# Reshaping a nanobody against a DUF1858 protein

The target is a bacterial DUF1858 domain-containing protein.

Target sequence: MRHLDLNTPVAGLCSVYPELVNILRDLGFTEITRPGMLSTAGRFMTIPKGARLKGIDLALIRATLRKHGFEITEDVNE

Starting nanobody, numbered sequentially along the chain: EVQLVESGGGLVQPGGSLTLSCAASGFIPRGNIWAWYRQAPGKKRELVAGIDSSGQTLYADSVKGRFTISRDNAKNSVYLQMNSLRAEDTAVYYCAAFIYDSELDEFTQYWGQGTLVTVSS

Co-folded model of the target and the binder:
């Protein structure tokens, strides 16, 4: 099972799971494929931060990631 | 339009120090990310250090403990303090700004022309 910690910067997540580049691009992170963008902005940006900045519903992002076989391991309460 | 101008490069002996400065002309919206990159001859450009709007910093492993990035929002400037310089730090150093453009719903990147740092005995 492939786990995602959404506190990890986007560049780190995409280094481990390269397929995330296209998934995130399709979700509205369109600049992620531009040269240099992932290696700079992507090292500071997390998926929740990017979603808030772009106005993308984080619940939609989580659902899409689960559809692609990822398990999101944040928010383990209790 | 935003223009970035680097300064402070030069020739320095190993073990020496330099401070690079980068000033932006024009408006820099809140929320931008500043970064320093470098490119040695025949090498790929690599990230050296970055700093976001909250002051969170990031450093390449090769410079951790030796380089310090800082920003001065009032002056639209970013700085790179480089200490304990080594021959492998020789490169053209580029300032970059990554600015979110709400009209385009995307980050726009700006780059300076570069300033040469040579570390040689």
């Amino acid at each position: 099972m492939r786990h995602l910690d959404l506190n990890t910067p986007v560049a780190g997540l995409c280094s481990v799971y390269p397929e995330l580049v296209n998934i995130l691009r399709d979700l509205g992170f369109t600049e992620i494929t531009r040269p240099g963008m992932l290696s700079t902005a992507g090292r500071f940006m997390t998926i929740p931060k990017g979603a808030r900045l772009k106005g993308i519903d984080l619940a939609l992002i989580r659902a899409t990631l689960r559809k692609h076989g990822f398990e999101i391991t944040e928010d383990v309460n209790e | 339009e935003v223009q970035l101008v680097e300064s402070g490069g030069g020739l320095v002996q190993p073990g020496g120090s330099l401070t690079l400065s980068c000033a932006a002309s024009g408006f820099i919206p809140r929320g931008n990310i500043w970064a320093w990159y470098r490119q040695a001859p025949g090498k790929k450009r690599e990230l050296v250090a970055g700093i976001d709007s909250s002051g969170q910093t990031l450093y390449a492993d090769s410079v951790k403990g030796r380089f310090t990035i800082s920003r001065d929002n009032a002056k639209n400037s970013v700085y790179l303090q480089m200490n304990s310089l080594r021959a492998e730090d020789t490169a053209v150093y580029y300032c970059a700004a990554f600015i979110y453009d709400s009209e385009l719903d995307e980050f726009t990147q700006y780059w300076g022309q570069g300033t040469l740092v040579t570390v040689s005995s």

Every structure and outcome here is a computed prediction, not a laboratory measurement.

## Step 1: D52I/F98A/F107K

Q: Does D52I/F98A/F107K improve or worsen binding?

A: It worsens predicted binding, so the starting design remains the reference, our best so far. There, binder Asp52 in CDR2 rests on target Phe44. In CDR3, Phe98 covers target Met37 and Thr40, while Phe107 meets target Glu31, Met37, Met45 and Leu53. The variant has no reliable pose, but replacing two rings with a methyl group and a charge plausibly suits this largely nonpolar patch poorly.

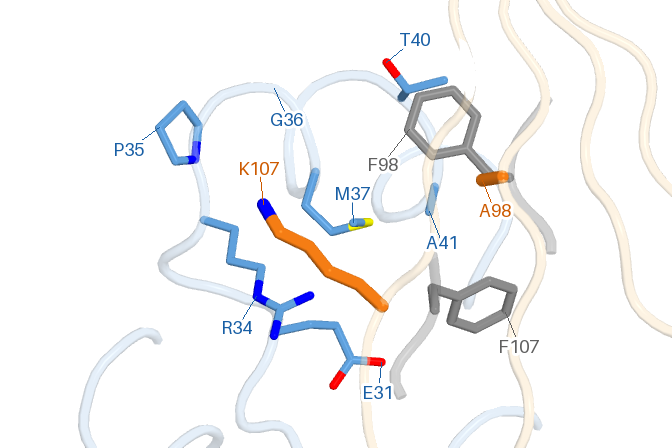
F107K and F98A overlaid on the reference pose, with old side chains gray, new ones orange, and target residues, including Glu31, Met37 and Thr40, blue. Here and below, any dashes link polar atoms that lie close in one sampled model; the text counts only contacts that most of the models share.

## Step 2: D52F/Y100V/E106I

Q: Does D52F/Y100V/E106I do anything to binding?

A: Yes, it is predicted to weaken it, and the reference stays. Besides enlarging the binder residue beside target Phe44, it removes two CDR3 side chains: Tyr100, which leans on target Leu53 and Lys54, and Glu106, which forms a salt bridge with target Arg34. Isoleucine cannot make that bridge, though the uncertain pose leaves the cause open.

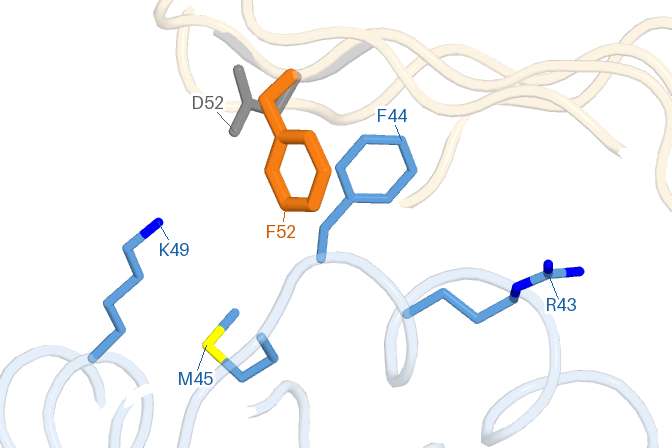
D52F overlaid on the reference pose near target Arg43, Phe44, Met45 and Lys49.

## Step 3: I33N/I51V/F107Y

Q: Does I33N/I51V/F107Y reduce the binder's hold on the target?

A: Yes, the predicted hold is reduced, and the mutations are dropped. Binder Ile33 in CDR1 sits against target Ala41 and Phe44, while CDR2's Ile51 only grazes that ring. No dependable pose emerges. Both I33N and F107Y bring polar groups to nonpolar contacts, where shedding water may be costly.

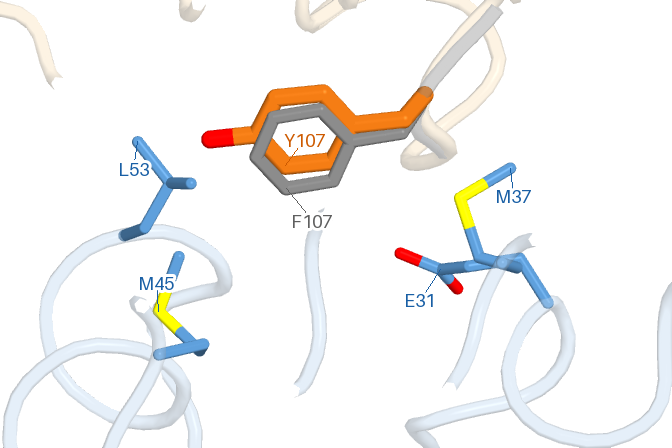
F107Y overlaid on the reference pose among target Glu31, Met37, Met45 and Leu53.

## Step 4: L58V/D105N/F107L

Q: Does L58V/D105N/F107L make this a better or a worse binder?

A: A better one in the prediction, and it becomes the reference. In CDR2, Val58 keeps leucine's contacts with target Arg43 and Phe44. In CDR3, Asn105 retains a backbone hydrogen bond to target Lys54, adds a bond to that residue's backbone and packs against it. Unlike aspartate, asparagine has a side chain that can donate hydrogen bonds.

Binder Leu107 gives up target Met45 and Leu53 but stays on Met37, and its backbone now bonds to target Glu31. Binder Glu106 gains a hydrogen bond to target Thr30, although it also nears the like charge of target Glu31. The added bonds may explain the gain, but no single mutation can be credited.

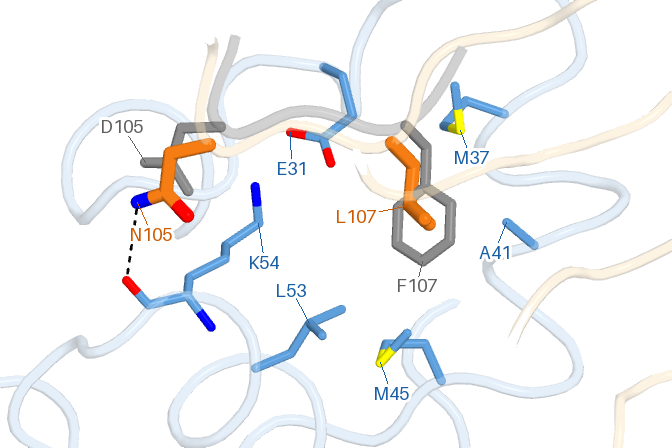
F107L and D105N beside target Glu31, Met37, Leu53 and Lys54.

## Step 5: I51L/F98L/Y100A

Q: Does I51L/F98L/Y100A hurt or help binding?

A: It hurts predicted binding badly, so the reference stands. The variant cannot be placed reliably. Alanine probably cannot reach target Leu53 as binder Tyr100 does, and F98L simultaneously reshapes the contact with target Met37 and Thr40. I51L alters a residue with only marginal contact.

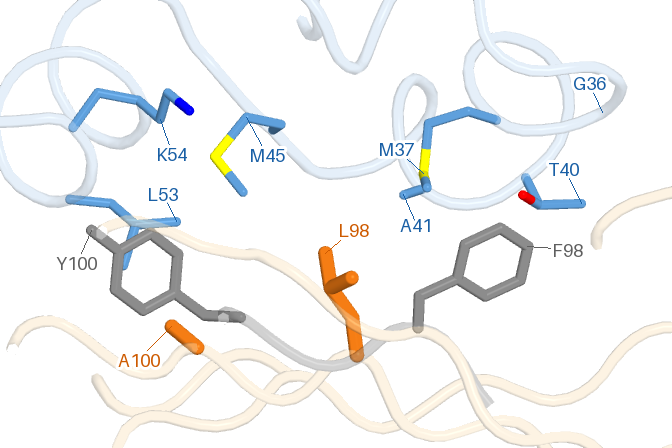
F98L and Y100A near target Met37, Thr40 and Leu53.

## Step 6: G50L/I51L/N105Q/Q109R

Q: How does G50L/I51L/N105Q/Q109R change affinity?

A: It lowers predicted affinity sharply, and nothing is kept. In the reference, CDR2's Gly50 and Ile51 brush target Phe44, and binder Asn105 holds target Lys54. CDR3's Gln109 bonds to the backbone of target Pro35 and lies against target Met37. Longer side chains could crowd the ring or misalign these bonds, but there is no trustworthy pose to check.

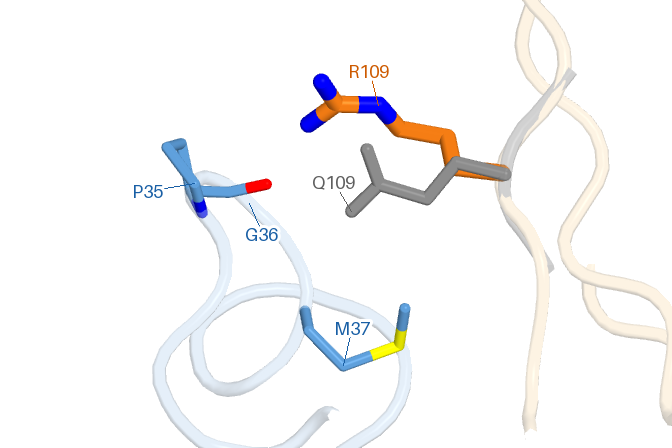
Q109R overlaid on the reference pose beside target Pro35, Gly36 and Met37.

## Step 7: A35S/F98L

Q: Can you tell me whether A35S/F98L improves or worsens binding?

A: It worsens modelled binding, leaving the reference in place. In CDR1, Ser35 loses alanine's faint contact with target Thr40. Binder Leu98 leaves target Met37 and Thr40 and merely skims target Ala41 and Met45. The pose shifts: binder Asp52 comes off target Phe44, and binder Ile33 trades target Ala41 for Met45. The looser packing at position 98 may contribute to the loss.

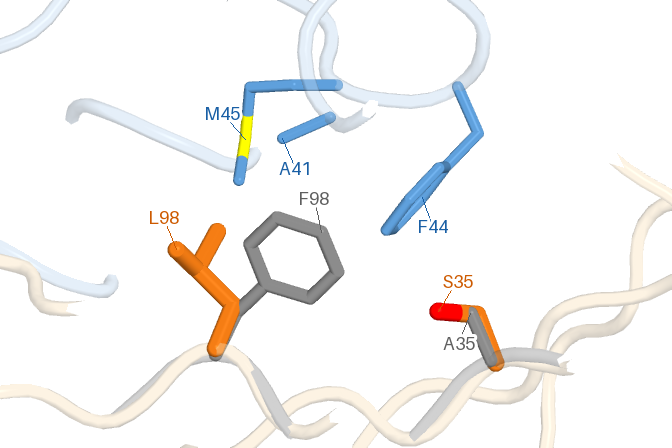
F98L and A35S near target Ala41, Phe44 and Met45, with the old binder laid onto the new pose.

## Step 8: D52Y/F98W/Q109I

Q: Does D52Y/F98W/Q109I affect binding at all?

A: Yes, predicted binding is far weaker, and the set is discarded. Bulkier side chains replace binder Asp52, by target Phe44, and binder Phe98, by target Met37 and Thr40. Isoleucine also lacks the amide that Gln109 offers target Pro35. Crowding is plausible, though the pose is unresolved.

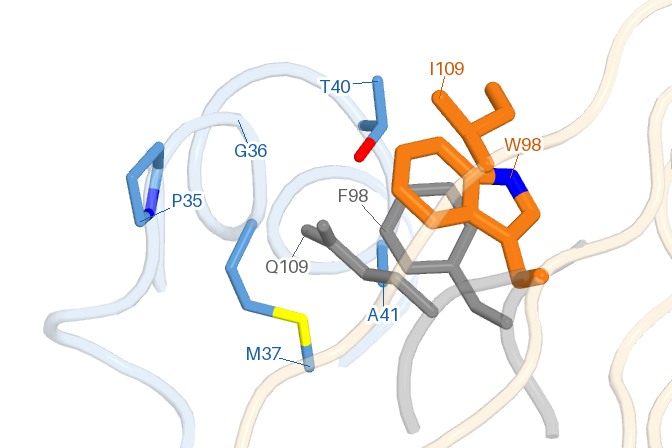
F98W and Q109I beside target Pro35, Met37 and Thr40.

## Step 9: Y100F/T108Q/Q109L

Q: Does Y100F/T108Q/Q109L loosen the binder's hold?

A: No, the predicted hold becomes firmer, making this the reference. Binder Phe100 keeps tyrosine's contact with target Leu53, suggesting the hydroxyl is dispensable. Also in CDR3, Gln108 lightly touches target Arg34 and Met37, where threonine has no steady contact. Binder Leu109 loses the hydrogen bond to target Pro35 and only grazes it and Met37. These contacts do not explain the gain.

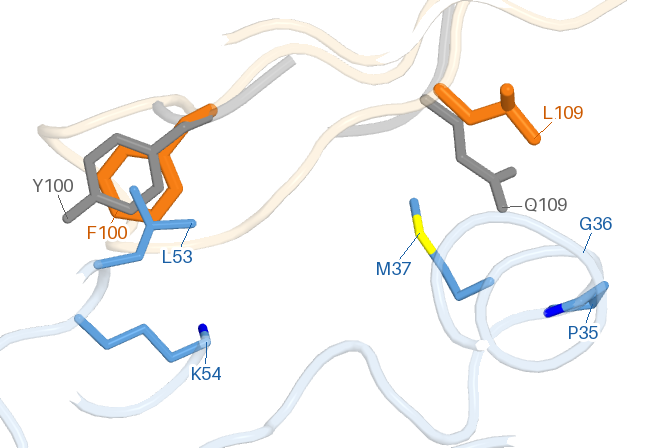
Q109L and Y100F near target Pro35, Met37 and Leu53.

## Step 10: F98K/F100W

Q: Is the binder better or worse with F98K/F100W?

A: Far worse, by prediction, so the reference is unchanged. Binder Phe98 now lies over target Met37, Thr40 and Ala41, none of which can offset lysine's charge. Tryptophan may also fit against target Leu53 less well than binder Phe100 does. Without a reliable pose, both ideas remain inferences.

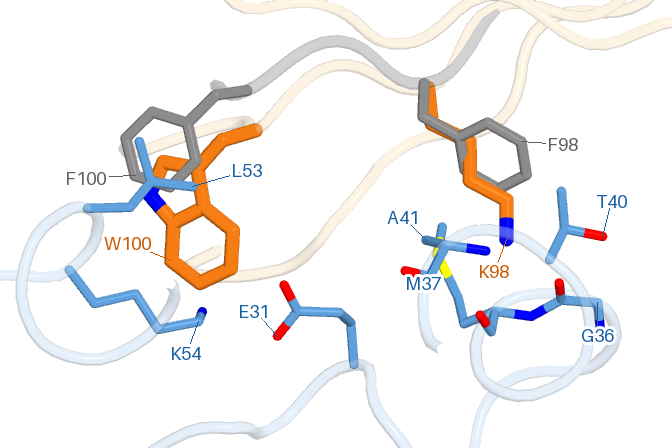
F98K and F100W overlaid on the reference pose near target Met37, Thr40, Ala41 and Leu53.

## Step 11: G50Y/F100Y/E106D

Q: Would you say G50Y/F100Y/E106D hurts or helps?

A: It hurts computed binding greatly and is set aside. The pose is uncertain. F100Y restores a residue already tolerated beside target Leu53, which makes the other mutations likelier causes. G50Y adds a ring close to target Phe44, and E106D keeps its charge but shortens the binder's reach toward target Thr30 and Arg34.

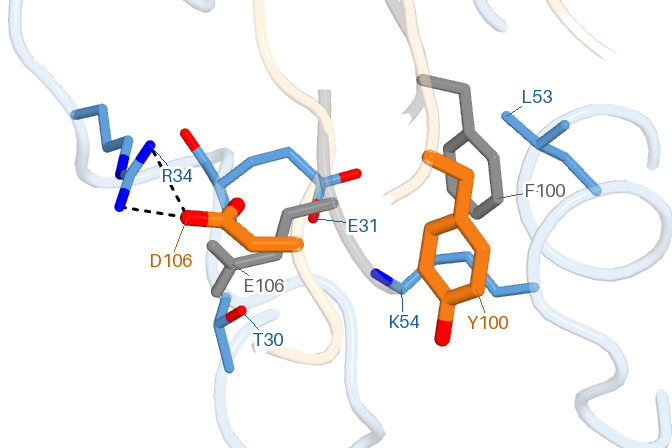
E106D and F100Y near target Thr30, Glu31, Arg34 and Leu53.

## Step 12: F98V/E103R

Q: What does F98V/E103R do to affinity?

A: It raises predicted affinity, giving a new reference. Binder Val98 reaches target Met37, Thr40 and Ala41 just as phenylalanine does, so a ring appears unnecessary. CDR3 position 103 reverses charge but has no steady target contact either way.

Nearby, binder Leu107 gains a backbone hydrogen bond to target Arg34, and binder Leu109 settles on target Gly36. Binder Glu106 loses its bond to target Thr30 but also its close charge encounter with target Glu31. The loop may sit more comfortably, through either mutation or both.

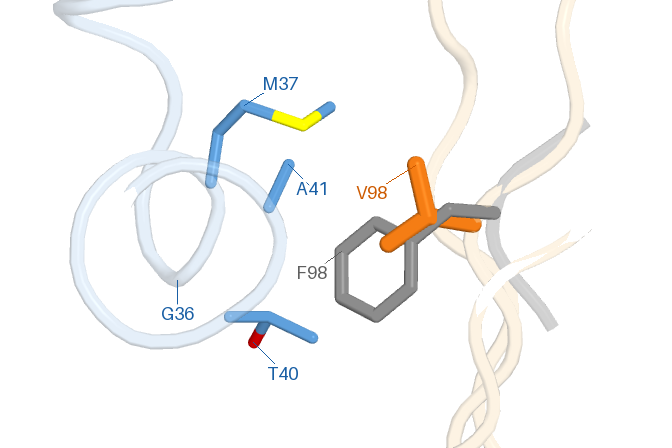
F98V against target Gly36, Met37, Thr40 and Ala41.

## Step 13: G50F/Y59W/V98I

Q: Does binding improve or worsen with G50F/Y59W/V98I?

A: Predicted binding worsens severely, and the reference stays. In CDR2, Gly50 and Tyr59 make only glancing contact with target Phe44 and Arg43, respectively, while binder Val98 already fits against target Met37, Thr40 and Ala41. All three residues grow, perhaps beyond the available room, and no convincing pose results.

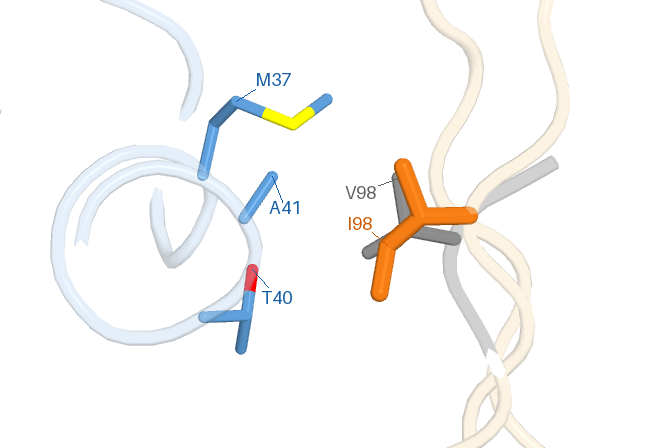
V98I beside target Met37, Thr40 and Ala41.

## Step 14: G50Q/I51V/V58Q

Q: Does G50Q/I51V/V58Q make any difference to binding?

A: Yes, modelled binding is much weaker, so none of it carries forward. Binder Gln50 presses on target Phe44, which glycine hardly reaches. Binder Val51 stays peripheral, and Gln58 keeps valine's contacts with target Arg43 and Phe44.

Elsewhere, framework Tyr37 loses its hydrogen bond to target Ser39, and binder Asn105 loses part of its contact with target Lys54. A new salt bridge from binder Asp52 to target Lys49 does not compensate. Extra bulk near target Phe44 may unsettle the wider interface.

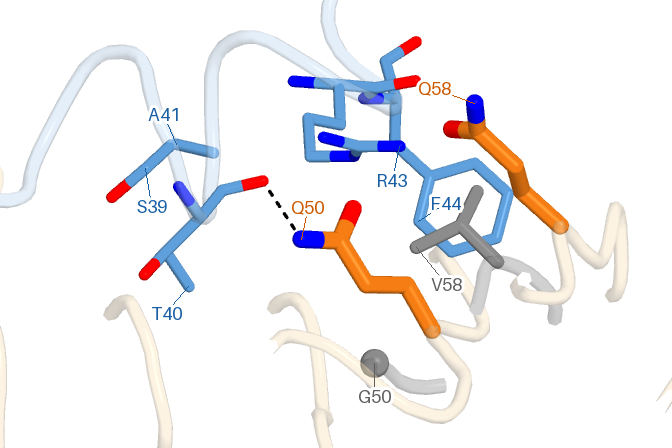
V58Q and G50Q near target Ser39, Arg43 and Phe44.

## Step 15: P29Y/G31I/N32L/I33V

Q: Does P29Y/G31I/N32L/I33V reduce how well the binder holds on?

A: No, the computed hold is firmer, and this becomes the reference. All four mutations lie in CDR1. Positions 29 and 31 have no steady target contact before or after. Binder Leu32 newly brushes target Leu53, while Val33 keeps target Phe44 and loses Ala41. The contacts offer little explanation, though replacing proline and glycine could change the loop's preferred shape.

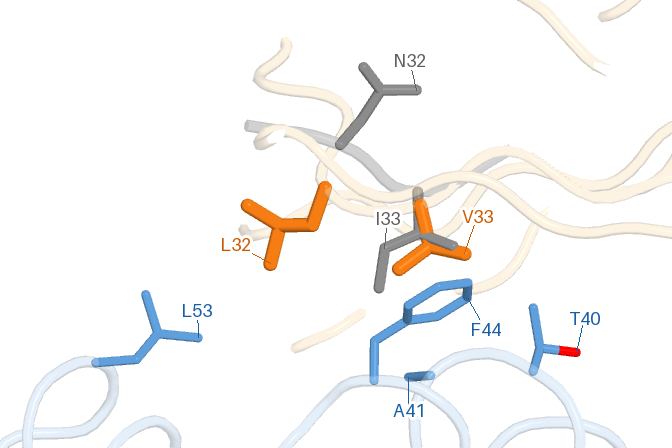
I33V and N32L near target Ala41, Phe44 and Leu53.

## Step 16: Q56L/V58M/N105K/L107R

Q: Does Q56L/V58M/N105K/L107R yield a better or a worse binder?

A: A far worse one in the prediction, so the reference stands. In CDR2, Leu56 makes fuller contact with target Phe44, and Met58 adds target Arg43. Binder Arg107 gains a salt bridge with target Glu31 but approaches the positive target Lys54. Binder Lys105 keeps only its own backbone's bond to that lysine, and binder Glu106 loses packing against target Glu31 and Arg34. Repulsion and lost CDR3 contacts may outweigh the additions.

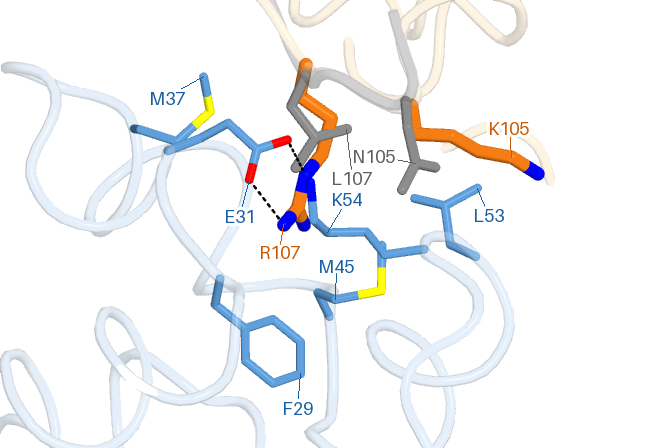
L107R and N105K near target Glu31, Met37, Leu53 and Lys54.

## What this target wants from a binder

The best design comes from step 15 and also carries the mutations of steps 4, 9 and 12. It is predicted to bind far better than the start, with a confidently modelled interface.

Final sequence: EVQLVESGGGLVQPGGSLTLSCAASGFIYRILVWAWYRQAPGKKRELVAGIDSSGQTVYADSVKGRFTISRDNAKNSVYLQMNSLRAEDTAVYYCAAVIFDSRLNELQLYWGQGTLVTVSS

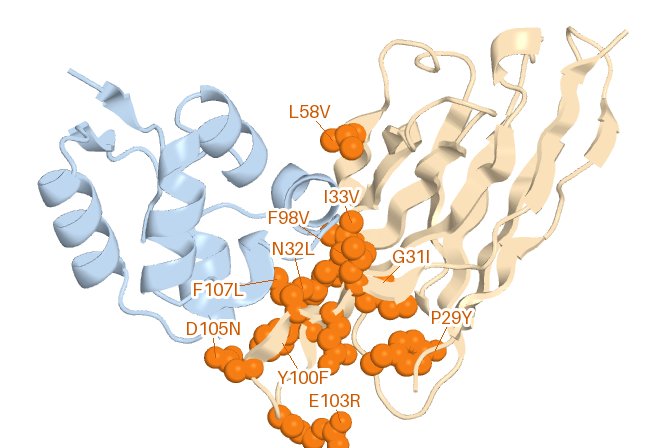
The final complex, with the target pale blue, the binder pale orange and side chains that differ from the start as orange spheres.

The predictions favor moderately sized nonpolar side chains around target Met37, supplied by binder Val98, Leu107 and Leu109, with Phe100 against target Leu53. Target Phe44 is bordered by compact binder residues, Val33, Asp52 and Val58, while framework Leu47 rests on target Arg43.

The favored polar contacts come from binder Tyr37, bonding to target Ser39 and Thr40, the neutral Asn105 at target Lys54, and the acidic Glu106 at target Arg34. The backbone of binder Leu107 adds bonds to target Glu31 and Arg34.

The predictions argue against enlarging binder Gly50, putting bulky hydrophobes at 52, shrinking 100, replacing Glu106, or adding positive charge at 98, 105 or 107. Nonpolar character alone is no guarantee at 98, where leucine, isoleucine and tryptophan appear only in losing variants. Because every step combines mutations, these are patterns across designs rather than isolated effects.